Researcher: The target is a bacterial MoaD/ThiS family protein. Residues are numbered sequentially along each chain.
Target sequence: MNIDVKLIGLFQTGRFKQEDRDYPFGTKVQDVFDDLCLPQQHFGAVLIEGVHAASDTVLVEGDRLVLLPFVDGG
Starting antibody, heavy and light variable domains: VH: QVQLQQPGTDLVKPGASVKLSCKASGYIDDSVYFHWVKQRPGQGLEWIGNILLDIGLQNQNEKFKNKATLTVDKSSSTAYMHLSSLTSEDSAVYYCAIKGINLNYWGQGTTLTVSS VL: DIVMTQSQKFMSTSVGDRVSVTCKASQNVGDYVAWYQQKPGQSPKALIYSASTRFSGVPDRFTGSGSGTDFTLTISDVQSEDLTEYFCEQGKNFTSTFGGGTKLEIK

Folding the sequences together gives this model.
């Protein structure tokens, strides 16, 4: 299953900005987050095809996933 | 150091529209949010909304959903706010600010005057 | 939505004193609070982020504290240039709200 993954801000450090990635069918957003070793304390928002989604959402072929960190200080 | 360039003043008639600009000079990461803030004379700060430079994702104060439209030009690192159907209540200083990781910079503001 | 209340619109103090400006959130905002100073005719200047962390170049006499719903900006050894207006701001969930402001005046 091919997923387009885009990382915003601090999630890019030591990783990538945007990349096509292969994951097994049944992969959830949280599984991608964990695979990328993203800091859970900075979990902010998830977009799938530009729409807000939950971390337990199951991904499908060709989804465009955007992971946004929650930033401090108002 | 990044500077935010806003036009100093704009004078418009009631019922008109205006497009305010906020240009970042120097290098900025596209992971920053441009924020817009209204301040009427002698009054406090009122948050209008923000827009993420990278993907144009917006968050907006519900009060302004029918008044203000936010856009961004990623290639020029410029944010825009379109204000429609202007009335005297829209006369204010409008600040833009960049907020990101360890960043909080403000422009000098645009003074908008709505008068016949 | 989240309301930030600065219950004291005006506070009187003297140079050299210690003063505390308070801000209360209508719901839990964690530590996603910033404090700003604004002098007449100028844009706001950020002092504190994440409730208690000073921005670079901000004097040590400015201290932020609190979490959840109750937040405080403390100014120790007040200077004459500190006699101006202060705003809190919450930034939880990618949106923002400002407090109504607190003006510090000479006693």
């Amino acid at each position: 299953m091919n997923i387009d993954v885009k990382l915003i801000g601090l999630f890019q450090t030591g990783r990538f900005k945007q990349e096509d990635r292969d994951y097994p069918f049944g992969t959830k957003v949280q599984d991608v987050f964990d695979d990328l070793c993203l800091p859970q304390q900075h979990f902010g928002a998830v977009l799938i095809e530009g729409v807000h989604a939950a971390s337990d959402t199951v991904l499908v072929e060709g989804d465009r996933l955007v992971l946004l960190p929650f930033v401090d200080g108002g | 150091q990044v500077q935010l360039q806003q036009p100093g003043t704009d004078l418009v008639k009631p019922g008109a529209s205006v497009k305010l600009s906020c240009k970042a000079s120097g290098y900025i990461d596209d992971s920053v949010y441009f924020h817009w803030v209204k301040q009427r004379p002698g009054q406090g700060l009122e948050w209008i909304g923000n827009i993420l430079l990278d993907i144009g994702l917006q968050n907006q104060n519900e009060k302004f959903k029918n008044k203000a439209t936010l856009t961004v030009d990623k290639s020029s690192s410029t944010a825009y706010m379109h204000l429609s159907s202007l009335t005297s209540e829209d006369s204010a200083v409008y600040y833009c600010a960049i907020k990101g990781i360890n960043l909080n910079y403000w422009g000098q503001g645009t003074t908008l005057t709505v008068s016949s | 939505d989240i309301v930030m209340t600065q219950s004291q619109k005006f506070m009187s103090t003297s140079v050299g004193d210690r003063v505390s400006v308070t801000c209360k959130a209508s719901q839990n905002v964690g530590d996603y609070v910033a404090w700003y100073q604004q002098k007449p005719g100028q844009s706001p200047k950020a002092l504190i982020y994440s409730a208690s962390t000073r921005f670079s170049g901000v004097p040590d006499r400015f201290t932020g504290s609190g979490s959840g719903t109750d937040f405080t900006l403390t100014i120790s050894d007040v200077q004459s240039e500190d006699l101006t207006e202060y705003f809190c701001e919450q930034g939880k969930n990618f949106t923002s709200t400002f407090g109504g402001g607190t003006k510090l005046e000479i006693k």
All structures and binding changes here are computed, with a model scoring the predicted interfaces; nothing is measured. The first design changes heavy leucine 57 to phenylalanine and heavy lysine 99 to arginine. Does predicted binding rise?

Modeller: Yes, it is predicted to rise, and this design becomes the incumbent. In CDR-H2, Leu57 packs against the target's Leu47; Phe57 reaches Leu68 as well. In CDR-H3, Lys99 hydrogen-bonds to the backbone of the target's Gly74, while Arg99 only grazes that residue. The larger greasy surface at 57 may help, but the two changes aren't separated.

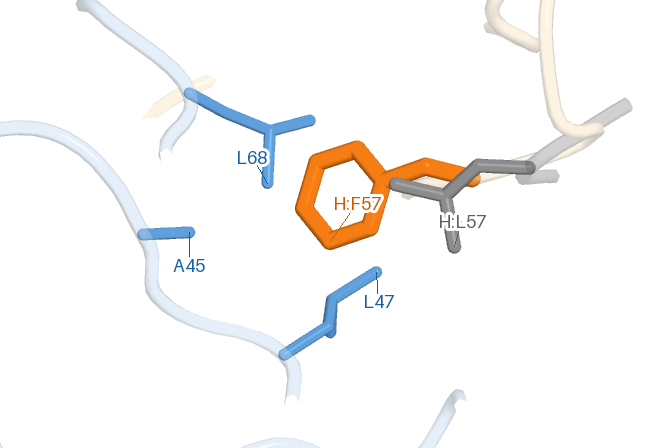
Heavy leucine 57 to phenylalanine, with the old side chain gray, the new one orange, and the target's Ala45, Leu47 and Leu68 blue. These views use one predicted model apiece and draw its polar contacts as dashes; the text goes by what most predictions agree on, which may be fewer bonds.

Researcher: Next, heavy serine 31 to alanine, heavy phenylalanine 57 to glutamate and light glycine 91 to proline. Do these tend to improve or spoil binding?

Modeller: They are predicted to spoil it badly, so the incumbent stays. Ser31 lightly touches the target's Ile8 and Gly9, Phe57 packs on Leu47 and Leu68, and light Gly91 has no steady contact. With the changes, the model can't settle on a binding arrangement. A likely contributor is glutamate's charge, which suits two leucines poorly.

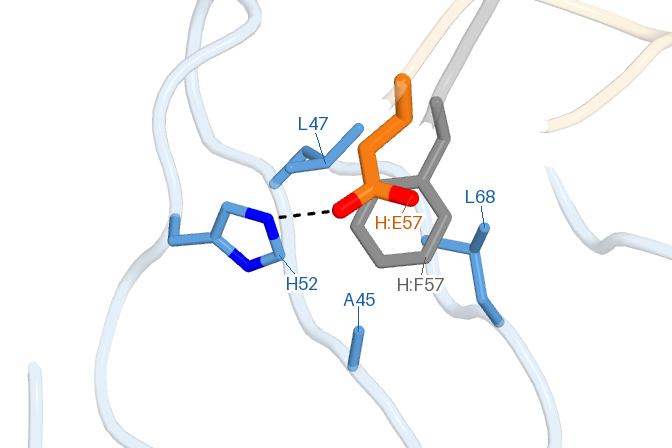
Heavy phenylalanine 57 to glutamate, near the target's Ala45, Leu47, His52 and Leu68.

Researcher: Is a design with heavy phenylalanine 57 to leucine and light phenylalanine 94 to valine an upgrade or a downgrade?

Modeller: A steep downgrade, by prediction; the incumbent holds. Light Phe94, in CDR-L3, packs on the target's Gly44, Ala45, Pro69 and Phe70. No dependable interface is predicted for the variant. Both changes remove an aromatic ring, and the smaller valine probably fills less of that surface. Leu57 was tolerated in the starting antibody, so it may not be the whole story.

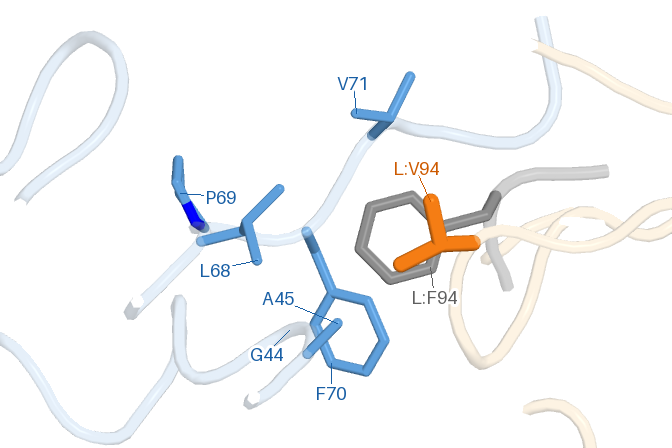
Light phenylalanine 94 to valine, with the target's Gly44, Ala45, Leu68, Pro69, Phe70 and Val71.

Researcher: Would you prefer heavy serine 31 to lysine, heavy aspartate 54 to phenylalanine and light lysine 92 to arginine over the incumbent?

Modeller: No, the incumbent is predicted to bind far better. Heavy Asp54, in CDR-H2, forms a salt bridge with the target's Lys6. Ser31 and light Lys92 make only slight contacts, with Ile8 and Gly9 and with Phe70 respectively. The variant's placement is too uncertain to read new contacts. Phenylalanine can't replace aspartate's negative charge opposite Lys6, which may explain part of the loss.

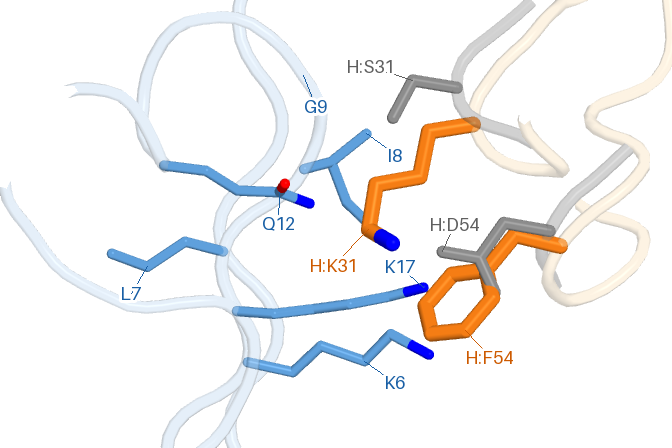
Heavy serine 31 to lysine and aspartate 54 to phenylalanine, laid onto the earlier design's pose, with the target's Lys6, Leu7, Ile8, Gly9, Gln12 and Lys17.

Researcher: Now heavy isoleucine 101 to leucine with light threonine 95 to leucine. Does binding rise or fall?

Modeller: It is predicted to rise, and this design is the new incumbent. Heavy Ile101, in CDR-H3, packs on the target's Leu10, but Leu101 has no steady contact. Light residue 95, in CDR-L3, has none before or after. The contacts don't explain the gain.

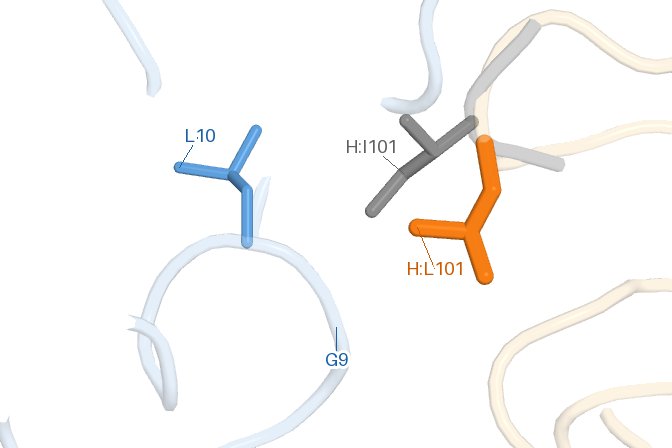
Heavy isoleucine 101 to leucine, beside the target's Gly9 and Leu10.

Researcher: Do heavy aspartate 54 to valine and heavy phenylalanine 57 to leucine improve binding or spoil it?

Modeller: The model expects them to spoil it severely, and the incumbent is kept. Asp54 pairs with the target's Lys6, while Phe57 now packs on Ala45, Leu47, His52 and Leu68. The changed design yields no trustworthy pose. Uncharged valine gives up the salt bridge, a plausible part of the loss, though leucine came with it.

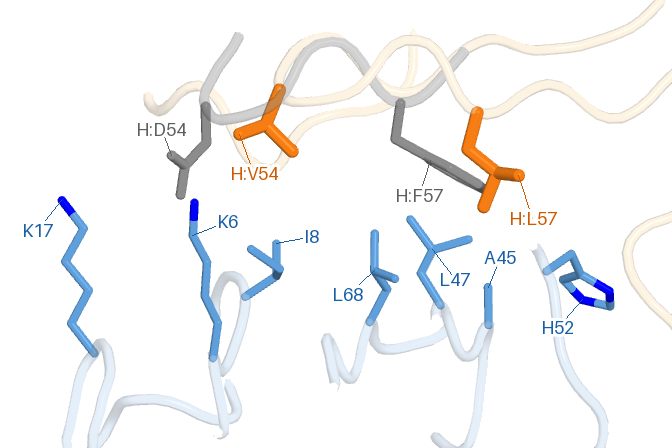
Heavy aspartate 54 to valine and phenylalanine 57 to leucine, with the target's Lys6, Ile8, Lys17, Ala45, Leu47, His52 and Leu68.

Researcher: Upgrade or downgrade: heavy tyrosine 33 to proline with light tyrosine 32 to lysine?

Modeller: A large downgrade, as modelled, so the incumbent remains. Heavy Tyr33, in CDR-H1, packs on the target's Val71; light Tyr32, in CDR-L1, packs on Phe70. The model loses its confident fit when both change. Losing two aromatic side chains from this patch probably hurts, but the design can't apportion the damage.

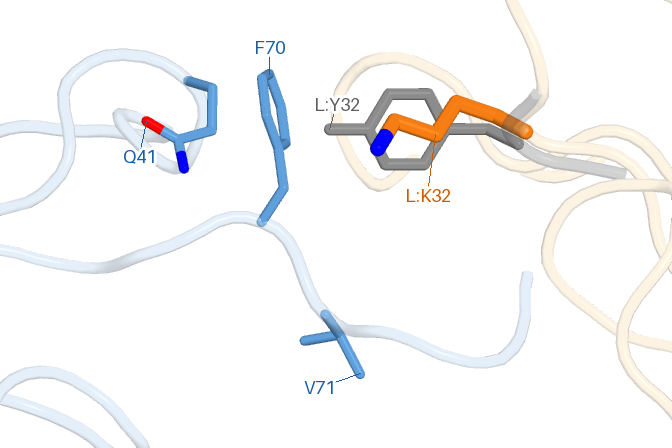
Light tyrosine 32 to lysine, laid onto the earlier design's pose, with the target's Gln41, Phe70 and Val71.

Researcher: Light asparagine 93 to methionine is the only change in this design. Is it preferred over the incumbent?

Modeller: No, the incumbent is predicted to bind better. Both asparagine and methionine at this CDR-L3 position pack on the target's Phe70, so the listed contacts don't account for the drop.

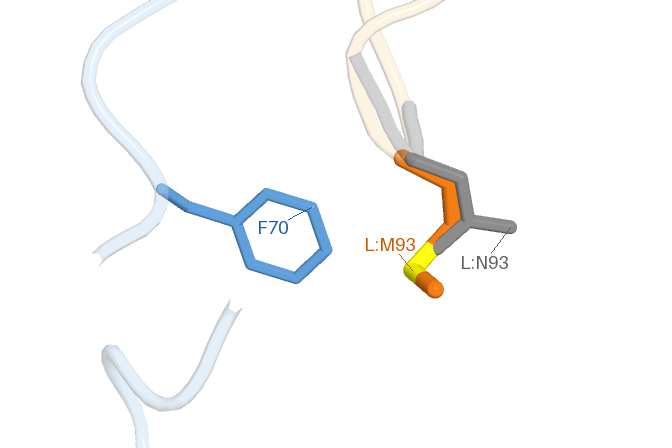
Light asparagine 93 to methionine, beside the target's Phe70.

Researcher: What if that same light change joins heavy serine 31 to aspartate and heavy glycine 100 to leucine? Does binding rise?

Modeller: Yes, a rise is predicted, and the trio is carried forward as the incumbent. Ser31's hydrogen bond to the target's Gly9 backbone gives way to packing by Asp31. Leu100 lightly touches Val71, Asp72 and Gly74, where Gly100 brushed only Val71. Met93 merely grazes Phe70. Elsewhere, heavy Tyr33 shifts from Val71 to Gly74, His35 hydrogen-bonds to Gly73's backbone, and Leu101 packs on Val71. That broader contact with the target's tail may help; no single change earns the credit.

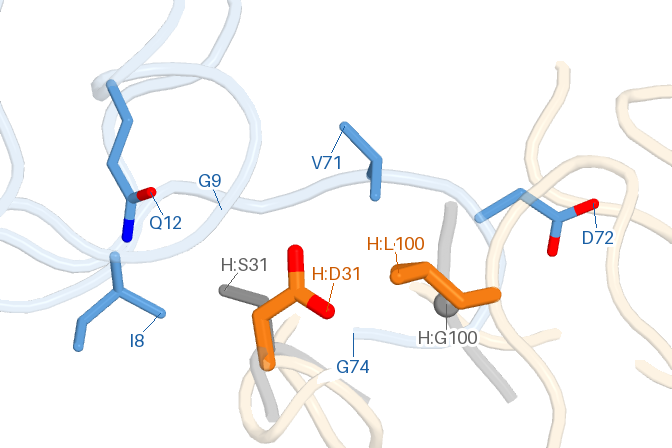
Heavy serine 31 to aspartate and glycine 100 to leucine, with the target's Ile8, Gly9, Gln12, Val71, Asp72 and Gly74.

Researcher: Do heavy aspartate 30 to glycine, heavy phenylalanine 57 to leucine and light tyrosine 49 to glutamine improve or spoil binding?

Modeller: They are predicted to spoil it heavily; the incumbent stands. Heavy Asp30, in CDR-H1, has a salt bridge with the target's Lys17. Phe57 packs on Leu47, His52 and Leu68, and light Tyr49, a framework residue, skims Asp72. The variant has no reliable predicted placement. Glycine offers no charge for Lys17, one possible cause among three changes.

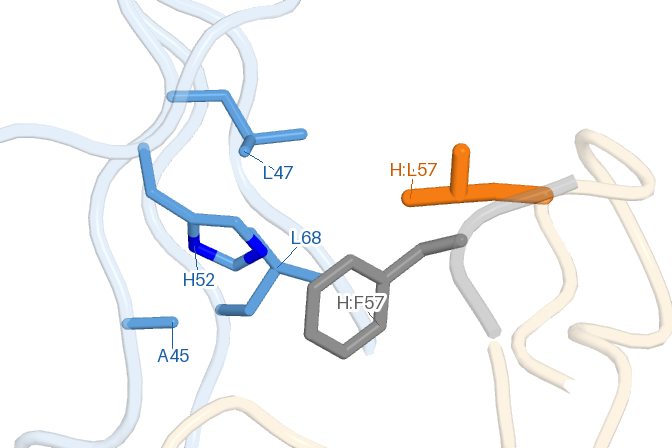
Heavy phenylalanine 57 to leucine, near the target's Ala45, Leu47, His52 and Leu68.

Researcher: Is the combination of heavy phenylalanine 57 to lysine, light tyrosine 49 to valine and light phenylalanine 94 to methionine an upgrade or a downgrade?

Modeller: A marked downgrade in the predictions, leaving the incumbent in place. Phe57 packs on the target's Leu47, His52 and Leu68; light Phe94 covers Gly44, Ala45, Phe70 and Gly74; Tyr49 barely meets Asp72. The model finds no convincing interface for the replacements. Lysine's charge is probably a poor match for the leucines, but its share is unknown.

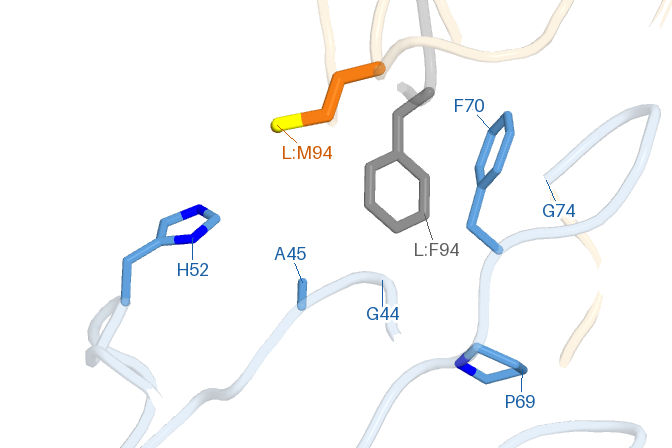
Light phenylalanine 94 to methionine, laid onto the earlier design's pose, with the target's Gly44, Ala45, His52, Pro69, Phe70 and Gly74.

Researcher: Would heavy isoleucine 55 to leucine plus light phenylalanine 94 to serine be preferred over the incumbent?

Modeller: No, the incumbent is far better by prediction. Heavy Ile55, in CDR-H2, lightly touches the target's Lys6, Leu47, Val66 and Leu68. Light Phe94 packs on Gly44, Ala45, Phe70 and Gly74. The pair leaves the modelled pose unresolved. Serine is small and polar, so it likely covers this surface poorly; the effect of leucine 55 can't be separated.

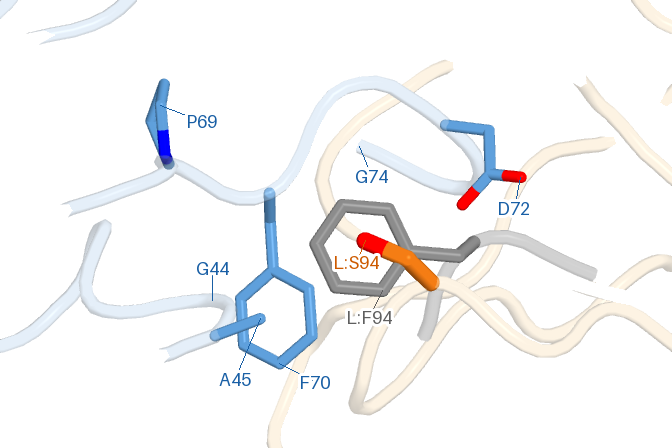
Light phenylalanine 94 to serine, with the target's Gly44, Ala45, Pro69, Phe70, Asp72 and Gly74.

Researcher: Now light glycine 91 to serine, alone. Does binding rise?

Modeller: Yes, the prediction is a rise, and this design becomes the incumbent. Gly91, in CDR-L3, only brushes the target's Phe70. The serine side chain hydrogen-bonds to Asp72 and to the backbone of Gly73. These new polar contacts plausibly explain the gain, which belongs to this change because nothing else differs.

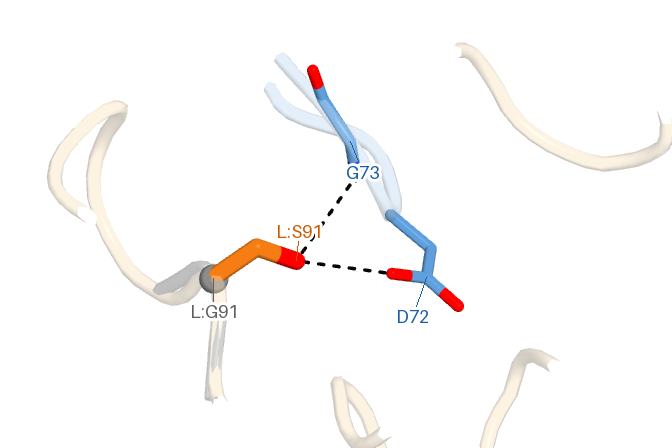
Light glycine 91 to serine, beside the target's Asp72 and Gly73.

Researcher: Do heavy phenylalanine 57 to valine, heavy leucine 101 to phenylalanine and light lysine 92 to histidine improve or spoil binding?

Modeller: They are predicted to spoil it, though the pose survives; the incumbent stays. Phe57 packs on the target's Ala45, Leu47, His52 and Leu68, whereas Val57 keeps only Leu47. Phe101 retains Leu101's packing on Val71 and backbone hydrogen bond with Asp72, and adds packing on Asp72. Light Lys92 packs on Phe70; His92 has no steady contact. Light Phe94 gains Leu68. Valine's smaller size may cost more than these gains return.

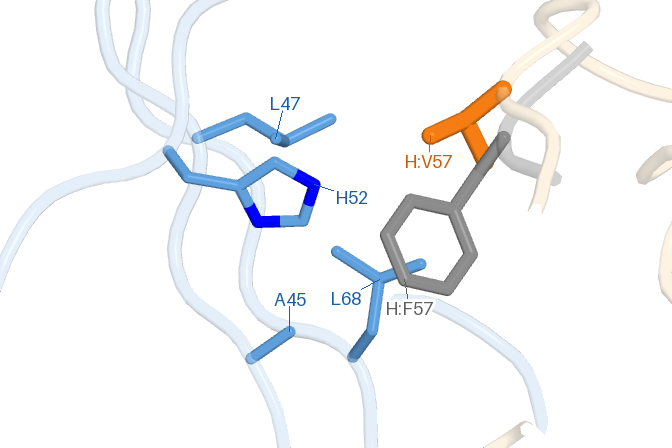
Heavy phenylalanine 57 to valine, near the target's Ala45, Leu47, His52 and Leu68.

Researcher: Next, heavy tyrosine 33 to glycine, heavy phenylalanine 57 to leucine and light phenylalanine 94 to asparagine. Upgrade or downgrade?

Modeller: A severe downgrade, the model predicts, so the incumbent is retained. Tyr33 packs on the target's Gly74, Phe57 on Ala45, Leu47, His52 and Leu68, and light Phe94 on Gly44, Ala45, Phe70 and Gly74. The replacements leave no well-defined interface. All three remove aromatic bulk, a reasonable explanation for the combined loss.

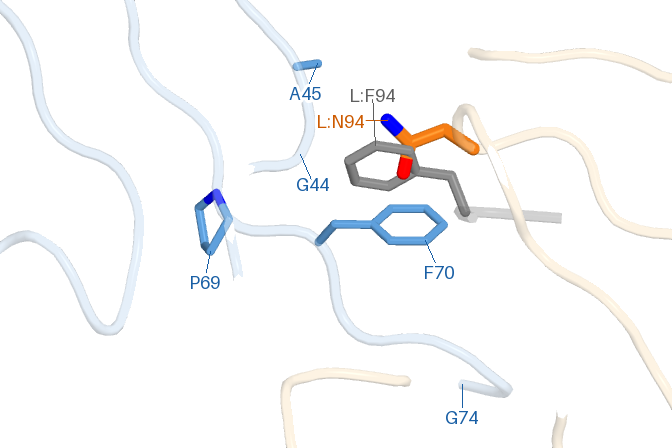
Light phenylalanine 94 to asparagine, with the target's Gly44, Ala45, Pro69, Phe70 and Gly74.

Researcher: Is heavy glutamine 58 to serine, light glycine 30 to asparagine and light lysine 92 to isoleucine preferred over the incumbent?

Modeller: Yes, it is predicted to bind better and takes over as the incumbent. Heavy 58 and light 30 have no steady contact before or after, and Ile92 loses Lys92's packing on the target's Phe70. Elsewhere, heavy Arg99 packs on Asp72, light Tyr32 hydrogen-bonds to Phe70's backbone, and Ser91 packs on Gly73. Phe57 gives up Ala45 and Leu47. The gains may outweigh the losses, but how the changes produce them is unclear.

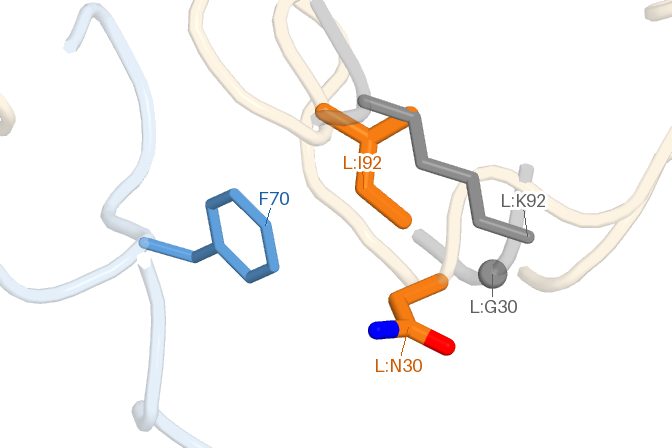
Light glycine 30 to asparagine and lysine 92 to isoleucine, with the target's Phe70.

Researcher: Heavy arginine 99 to lysine and light methionine 93 to asparagine: does binding rise or fall?

Modeller: It is predicted to fall, and the incumbent stays. Arg99 packs on and salt-bridges the target's Asp72, while Lys99 barely reaches Gly73. Asn93 still packs on Phe70, as Met93 does. Phe57 regains Ala45, but Leu101 loses Val71 and Ser91 loses Gly73. Losing the salt bridge probably matters, even though lysine is also positive.

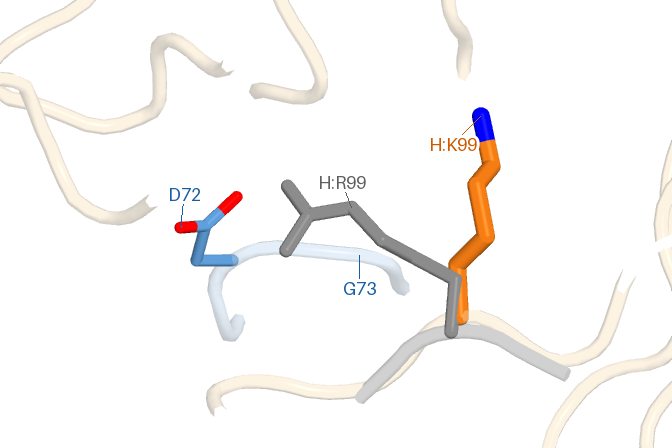
Heavy arginine 99 to lysine, beside the target's Asp72 and Gly73.

Researcher: Which design is best overall?

Modeller: The incumbent, carrying the serine 58, asparagine 30 and isoleucine 92 changes, is predicted to bind far better than the starting antibody.
Best design: VH: QVQLQQPGTDLVKPGASVKLSCKASGYIDDDVYFHWVKQRPGQGLEWIGNILLDIGFSNQNEKFKNKATLTVDKSSSTAYMHLSSLTSEDSAVYYCAIRLLNLNYWGQGTTLTVSS VL: DIVMTQSQKFMSTSVGDRVSVTCKASQNVNDYVAWYQQKPGQSPKALIYSASTRFSGVPDRFTGSGSGTDFTLTISDVQSEDLTEYFCEQSIMFLSTFGGGTKLEIK

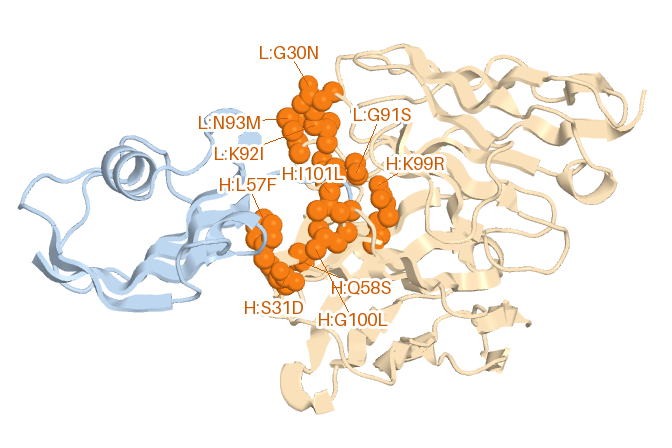
The whole complex, target pale blue and binder pale orange, with side chains that differ from the start as orange spheres.

Researcher: What does this target want from a binder?

Modeller: The predictions favor aromatic bulk over its greasy surface. Heavy Phe57 serves Leu68 and His52, and light Phe94 spans Gly44 to Gly74. Every replacement tried at either position lost, though always alongside other changes. Heavy Tyr33 and light Tyr32 also look worth keeping, on thinner evidence.

They favor negative charge facing the target's lysines: heavy Asp54 for Lys6 and Asp30 for Lys17. Designs lacking either did far worse, again with other changes present.

At the target's tail, small polar Ser91 on the light chain has the clearest support, since it was tested alone. Arginine at heavy 99 can pair with Asp72; lysine there did worse in company. Light Met93 depends on context: it lost alone but belongs to a winning trio.

So avoid charged or smaller side chains at heavy 57, non-aromatic ones at light 94, and uncharged ones at heavy 30 and 54. Treat all of this as prediction until binding is measured.